The target is cytidine deaminase from Halalkalibacterium halodurans.

Target sequence: MDRQMLIKEAIQAREGAYVPYSRFQVGAALLMKDGSVIRGANIENASYGLTNCAERTALFKAYSEGRRDVVAIAVVADTKRPVPPCGACRQVMAELCPADTKVYLGNLQGDIQEITVSELLPGAFTAEDMND

Starting minibinder sequence: GRRRQALAIMHELIMRYGASRAFFLEMMDYLKDQGFSLEEARDLQRDFLDLMRRLGYSRRERRRMRDLFRENDDELEDFFNQ

Computed backbone of the complex, before any changes:
């Protein structure tokens, strides 16, 4: 699966977003080691702290189903620039994905930025850093 | 309403872009595309700073956003006058 196909999967995932407050739909798609794709979309809540980003929706679904071999991640939104993951999603990616996992940041206009999980959160604390 | 929705999207944008030039450009494009006036855009910037406070953003984070808005106000004005 090339990155443009994964971006298309993420674009389709946006259709599942629940965004009554912002109307800002975000889609995410995970490419798994077996070639399958797991989709996520953002699910808003009136309490902003309970809003769940598209990337986390996909990652939590994969993990809860015992599917943990993430190879690549795509995230897209209707923005002029490729949409980056929020800080919380970067931390979850660092926890759940190999550091060299490719992350494709996109928009609906065909712009794509490629980065790795480790590059998204340089100098981030890990589980090892949180221990004495 | 339209203003509440704009604040919600500005919050989504700050979560993704941080208090950065990219955030400002995305916000500016969105507000213009939705038909907000320059005065409304400036009012929304002030309302957004208050929203950040209610959502628990630190004084430092809010100061950075305030500075970003101030530093780019001439560009906002030029963009909305096009």
């Amino acid at each position: 699966m090339d990155r443009q196909m994964l971006i298309k999967e993420a674009i389709q995932a946006r259709e599942g977003a629940y965004v009554p407050y912002s109307r800002f739909q975000v889609g995410a798609a995970l490419l798994m080691k077996d070639g399958s794709v797991i989709r996520g979309a953002n699910i808003e809540n009136a309490s902003y702290g309970l809003t769940n980003c598209a990337e986390r929706t996909a990652l939590f679904k994969a993990y809860s189903e015992g599917r943990r071999d993430v190879v690549a991640i795509a995230v897209v939104a209707d923005t002029k620039r490729p949409v980056p993951p929020c800080g919380a999603c970067r931390q979850v990616m660092a926890e759940l994905c190999p550091a060299d996992t490719k992350v494709y940041l996109g928009n609906l206009q065909g712009d794509i930025q490629e980065i790795t999980v480790s590059e998204l959160l340089p100098g981030a604390f890990t589980a090892e850093d949180m221990n004495d | 309403g339209r203003r509440r929705q704009a604040l919600a999207i500005m919050h989504e944008l700050i979560m993704r872009y941080g208090a950065s030039r990219a955030f400002f450009l995305e916000m500016m494009d969105y507000l213009k595309d939705q038909g907000f006036s320059l005065e409304e855009a400036r009012d929304l910037q002030r309302d957004f700073l208050d929203l950040m406070r209610r959502l628990g953003y630190s004084r430092r984070e809010r100061r950075r956003m305030r500075d970003l808005f101030r530093e780019n106000d001439d560009e906002l004005e030029d963009f909305f006058n096009q």

Every structure and binding outcome described here comes from computational prediction rather than measurement.

## Candidate 1: Y17F

Is Y17F deleterious to binding? No, it is predicted to be advantageous. In the binder's first helix, Y17 rests against target P84 and hydrogen-bonds to the backbone of target R81. Phenylalanine gives up that bond but keeps P84 and adds target T79 and V83, suggesting that this largely nonpolar patch prefers a ring without a hydroxyl. The Y17F variant becomes the best design so far.

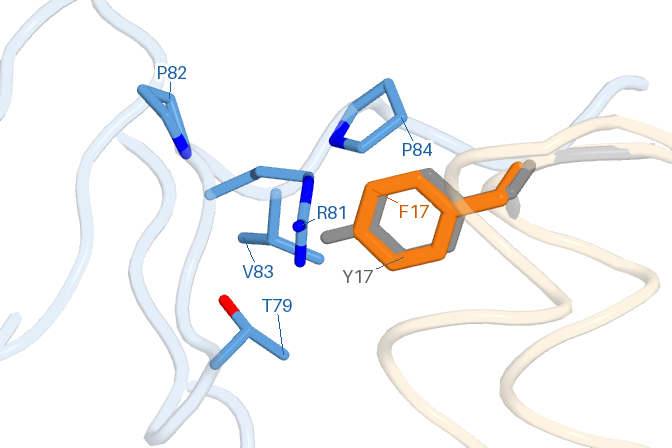
Y17F beside target T79, R81, V83 and P84, with the old side chain in gray, the new one in orange and target residues in blue. Throughout, dashed lines are the polar contacts of just the one model drawn; some don't hold up in repeat predictions, and the text doesn't count them.

## Candidate 2: E26H

Good or bad for binding: E26H? Very bad, the prediction says. From the second helix, binder E26 touches target T79 and K80, hydrogen-bonds to the backbone of K80 and R81, and forms a salt bridge with R81. With histidine, the binder cannot be placed reliably, probably because a mostly neutral ring cannot reproduce the carboxylate's bonds. E26 stays.

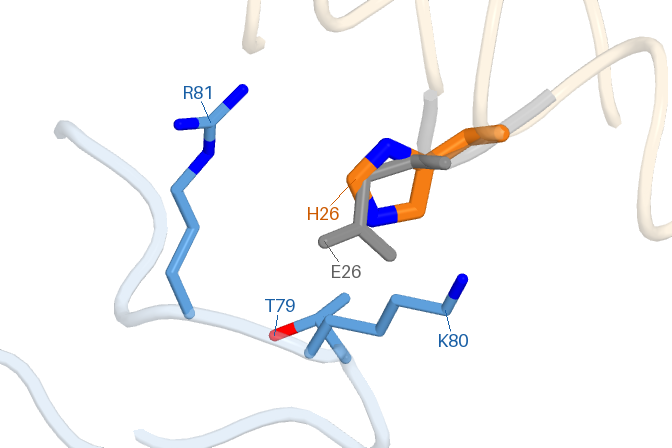
E26H with target T79, K80 and R81.

## Candidate 3: A8S

Does A8S make this a better binder? No, a worse one in the prediction. Binder A8, in the first helix, sits against target Y21 and S22. Serine keeps S22 and hydrogen-bonds to target Y48, but loses Y21. Binder Q5 also trades its packing against target S22 and R23 for a hydrogen bond to R23. The new polar contacts, including others near the target's C-terminus, apparently do not repay the lost packing, and alanine is kept.

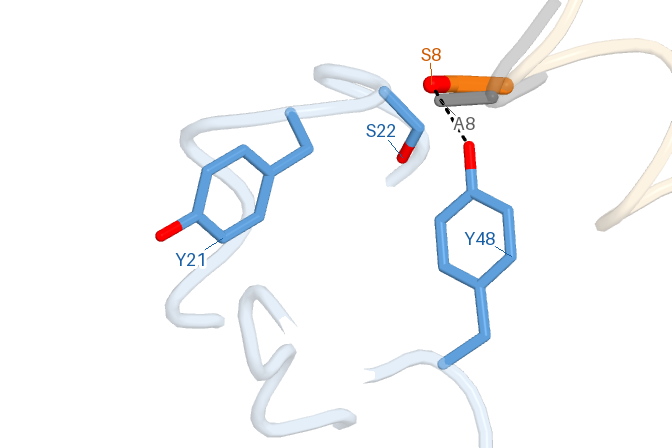
A8S with target Y21, S22 and Y48.

## Candidate 4: A22Q

Does A22Q harm binding? Yes, it is predicted to. Binder A22, in the second helix, only grazes target R81, while glutamine lies against both R81 and target A127. The added contact does not explain the poorer result, and the mutation is dropped.

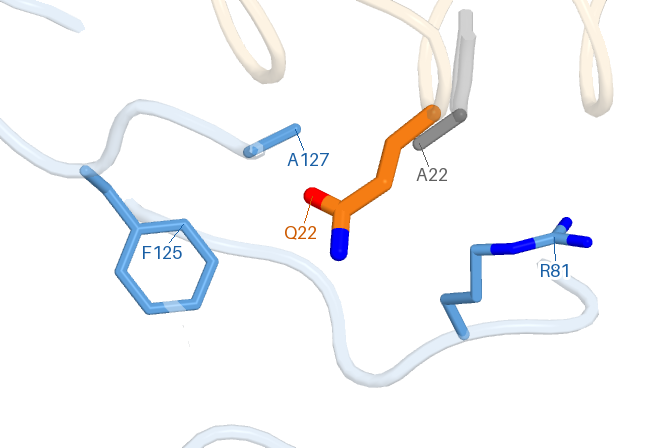
A22Q with target R81, F125 and A127.

## Candidate 5: F17W+E26Q+L55F

Is F17W+E26Q+L55F good or bad for binding? Bad, by a large computed margin. Beforehand, binder F17 touches target T79, V83 and P84, binder E26 holds target K80 and R81, and L55 in the third helix meets target Y48. Afterward, no dependable binding arrangement emerges. Losing the charge at position 26 is a plausible cause, but either larger ring could also be responsible. None of these mutations is kept.

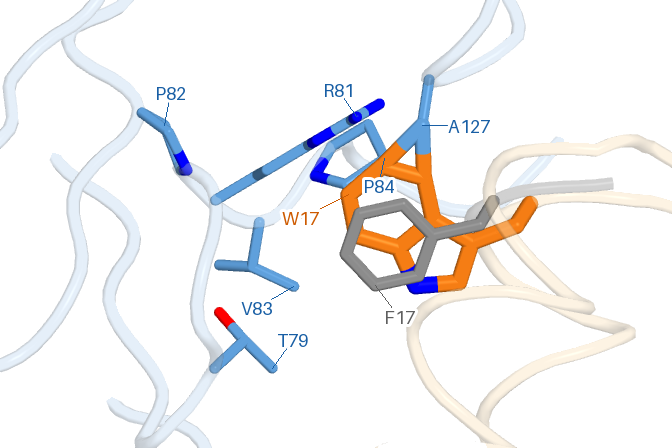
F17W with target T79, R81, V83 and P84.

## Candidate 6: D29E

Does D29E improve the binder? Yes, it is predicted to. In the best design so far, D29 on the second helix touches target K80 but lacks the salt bridge to target R81 that it had in the starting model. Glutamate makes both contacts, probably because its extra methylene brings the charge within easier reach. D29E joins Y17F in the best design so far.

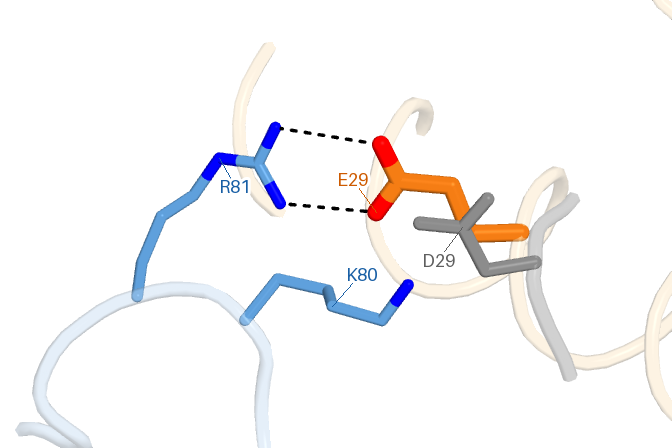
D29E with target K80 and R81.

## Candidate 7: E12M+A22D+R60E

Is E12M+A22D+R60E deleterious to binding? No, it is computed to be about neutral. In the first helix, E12M keeps contact with target F24 and removes a negative charge near target E44. Binder D22 gains a salt bridge to target R81, while position 60, in the fourth helix, has no lasting contact in either form. Binder F17 loses target V83, which may offset any gains. The set is not adopted.

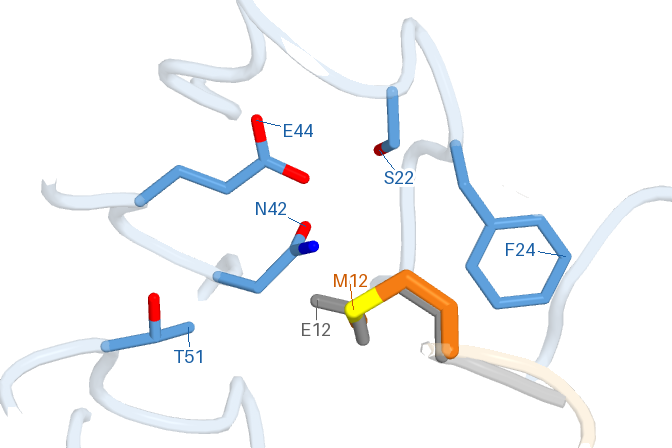
E12M with target S22, F24 and E44.

## Candidate 8: E12M

Good or bad for binding: E12M alone? Neither, by prediction. Methionine again lies against target F24 without the like charge near target E44. New contacts appear at the target's C-terminus, but binder R16 loses target V26 and binder F17 loses target V83. Relieving the apparent repulsion seems insufficient by itself, so the best design so far is unchanged.

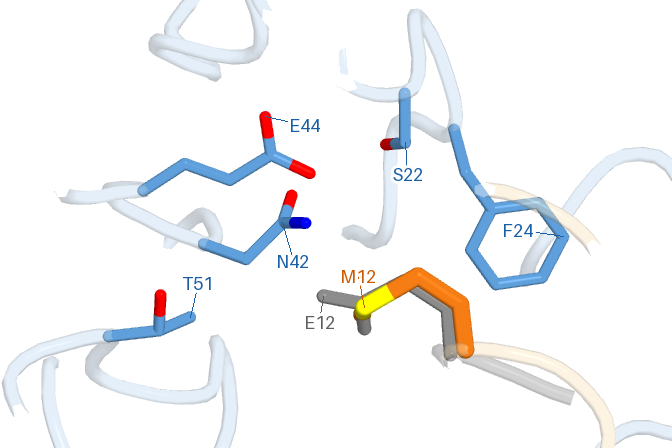
E12M with target F24, N42, E44 and T51.

## Candidate 9: L25R+E26D+L55H

Does L25R+E26D+L55H make a better binder? No, it is predicted to make a far worse one. The shorter binder D26 keeps the salt bridge to target R81 but loses glutamate's packing and backbone hydrogen bonds. Next door, L25R gives up most of its contact with R81 and brings a like charge toward it, while binder E29 loses its own bridge to R81. Binder H55 still meets target Y48.

Charge alone may not be enough at position 26, though the blame cannot be assigned to one mutation. All three are discarded.

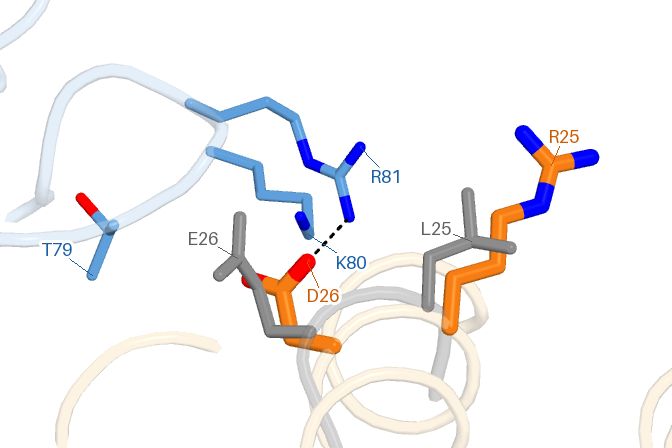
E26D and L25R with target T79, K80 and R81.

## Candidate 10: Q5W

Is Q5W harmful to binding? No, its predicted effect is about neutral. Early in the first helix, binder Q5 touches target S22 and R23, whereas tryptophan touches only R23. Elsewhere, binder H11 and E12 gain hydrogen bonds to target Y48, and binder M15 meets target C86. These shifts appear to balance out, and Q5 stays.

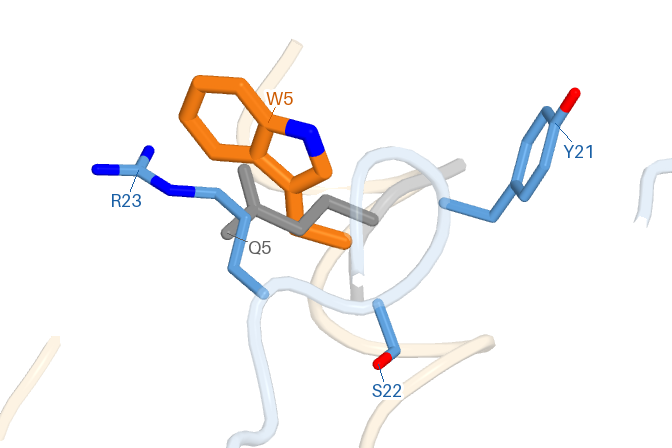
Q5W with target Y21, S22 and R23.

## Candidate 11: R16I+L51W+L55M

Good or bad for binding: R16I+L51W+L55M? Very bad, as modelled. From the first helix, binder R16 lies along target V26, V83, P84 and P85, forms a salt bridge with target E55 and hydrogen-bonds to the P84 backbone. In the third helix, binder L55 contacts target Y48 and binder L51 just brushes it.

The mutant has no trustworthy placement on the target. Isoleucine cannot make arginine's polar bonds, which makes R16I a likely but unproven cause. The set is rejected.

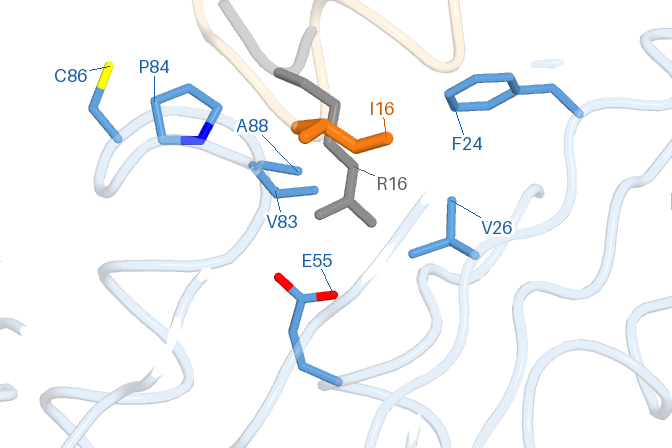
R16I with target V26, E55, V83 and P84.

## Candidate 12: E12Y

Is the binder better with E12Y? No, it is predicted to be worse. Tyrosine keeps target F24, adds target V26 and removes the like charge near target E44, so the contacts offer no clear explanation. Since methionine is tolerated here, the bulk or rigidity of the ring may be the trouble. The mutation is left behind.

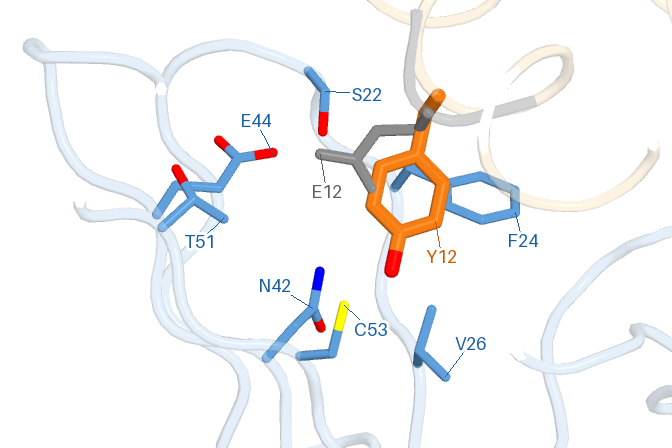
E12Y with target F24, V26 and E44.

## Candidate 13: I9R+H11R+E12M

Is I9R+H11R+E12M deleterious to binding? No, it is predicted to be advantageous. All three sit in the binder's first helix. R9 preserves isoleucine's contact with target F24 and adds a hydrogen bond to the backbone of target D78. R11 touches target Y48 as histidine did, and M12 touches Y48 as well as F24, although binder F17 loses target V83.

Arginine can pack with its stem while bonding with its tip, which may suit position 9. E12M alone is about neutral, so at least one arginine probably contributes, but neither is tested separately. All three join Y17F+D29E in the best design so far.

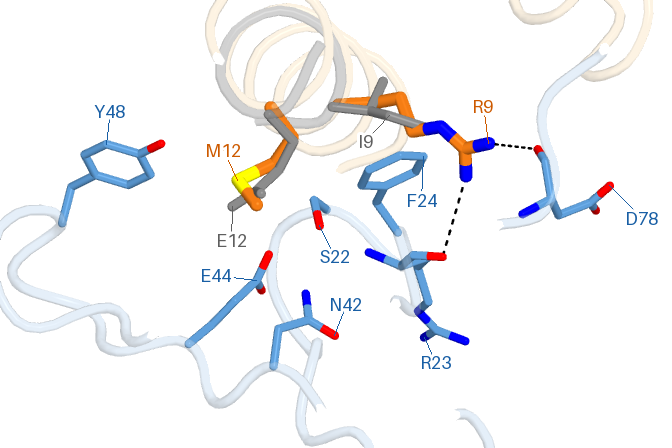
E12M and I9R with target F24, E44, Y48 and D78.

## Candidate 14: E26W

Is E26W good or bad for binding? Bad, and the predicted loss is large. Binder E26 nestles against target T79, K80 and R81, with its backbone hydrogen bonds and salt bridge intact. With tryptophan, the binder's placement becomes uncertain. As with histidine, the likely reason is that a ring cannot stand in for the carboxylate. E26 is retained.

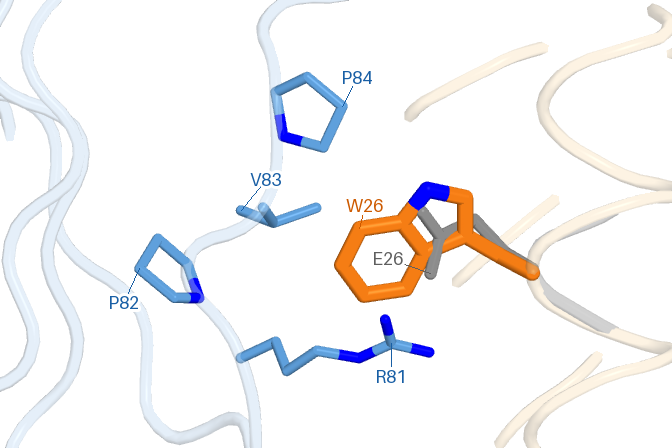
E26W with target R81, P82, V83 and P84, the old binder overlaid on the new pose.

## Candidate 15: E61T

Does E61T make this a better binder? No, predicted binding is about the same. Binder E61, in the fourth helix, has no consistent partner, while threonine hydrogen-bonds to target D129. Binder Y57 also meets target F125 and M130, and binder S58 bonds to the backbone of target E128. This C-terminal stretch seems to offer little reward, and E61T is not kept.

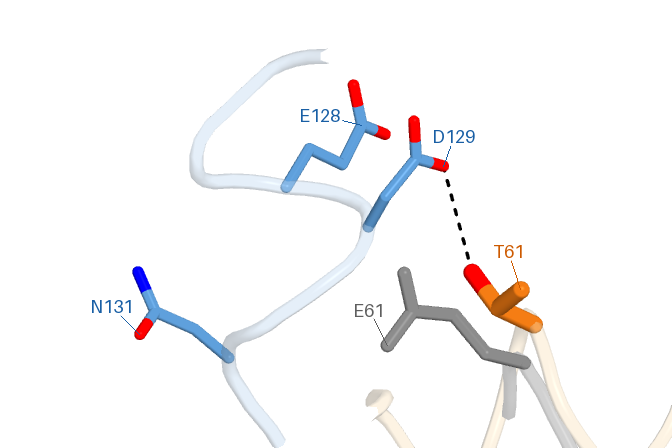
E61T with target E128, D129 and N131.

## Candidate 16: A22D+D33E+F48L

Does A22D+D33E+F48L hurt binding? No, it is roughly neutral in the prediction. On the second helix, binder D22 and E33 turn glancing contacts into salt bridges with target R81 and K80, respectively. Binder position 48, in the third helix, makes no stable contact either way. Meanwhile, binder E26 loses its packing against R81, and binder E29 against K80. The added acids may simply compete for the same partners, and the set is not carried forward.

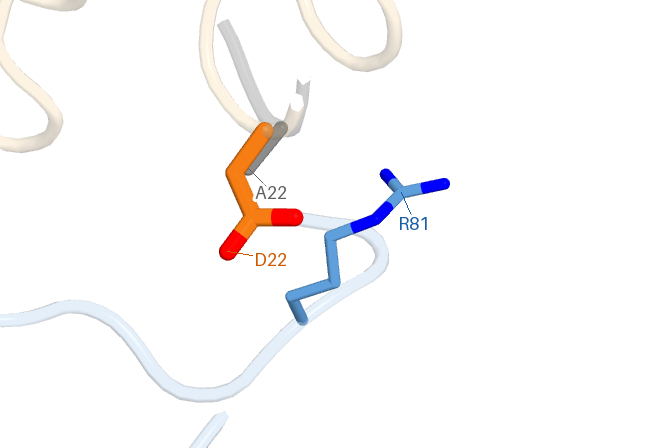
A22D with target R81.

## Candidate 17: L13S

Good or bad for binding: L13S? Neither, as computed. Binder L13, in the first helix, leans on target F24, and the small, polar serine lets that contact go. Elsewhere, binder R11 pairs with target D132, and binder I14 and Y57 reach target M130. Either these compensate, or binder R9 and M12 already cover F24 well enough. L13 stays.

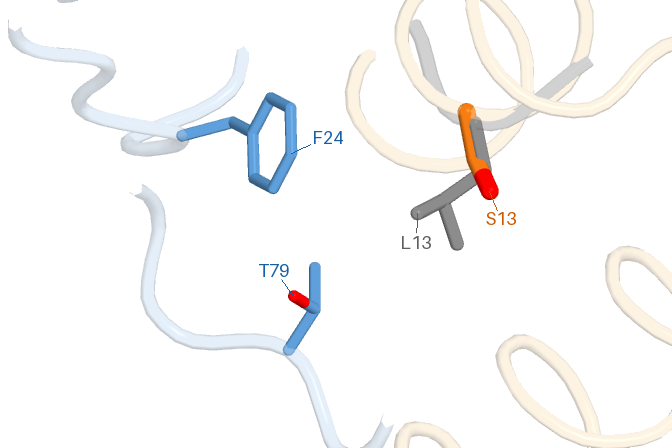
L13S with target F24 and T79.

## What this target wants

The best design overall is candidate 13, carrying I9R+H11R+E12M+Y17F+D29E. It is predicted to bind far better than the starting design, with moderate confidence in the modelled interface.

Final sequence: GRRRQALARMRMLIMRFGASRAFFLEMMEYLKDQGFSLEEARDLQRDFLDLMRRLGYSRRERRRMRDLFRENDDELEDFFNQ

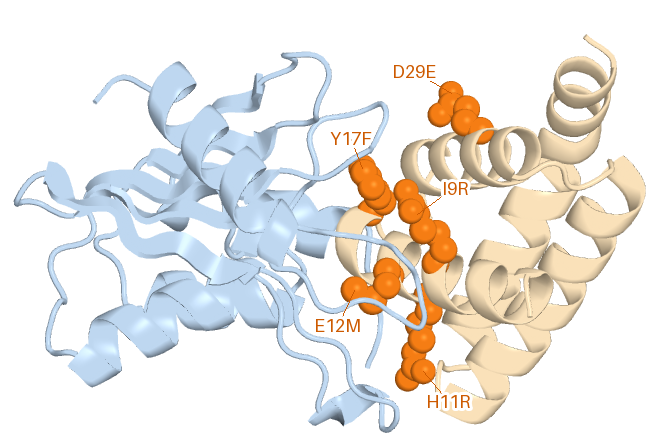
The final complex, with the target in pale blue, the binder in pale orange and side chains that differ from the start as orange spheres.

The predictions favor an interface carried by the binder's first two helices. On the second, they favor glutamate at positions 26 and 29, facing target K80 and R81. E26 is the clearest requirement, apparently because it has both the charge and the reach to bond with the target's backbone. Every candidate that replaces it fares far worse, although only histidine and tryptophan are tested alone.

On the first helix, the predictions favor alanine over serine at position 8, against target Y21 and S22, and phenylalanine over tyrosine at 17, beside target P84. The long, flexible side chains of binder R9, R11 and M12 are favored as a group around target F24, Y48 and D78. Binder R16 looks worth preserving for its bonds to target E55 and P84, though it is only ever replaced alongside other mutations.

The predictions argue against tyrosine at binder position 12 and glutamine at 22, and they show no clear gain from further acids around target K80 and R81 or from extra contacts with the target's C-terminus. They favor side chains that fit the target's loops while leaving the bonds of binder R16 and E26 intact.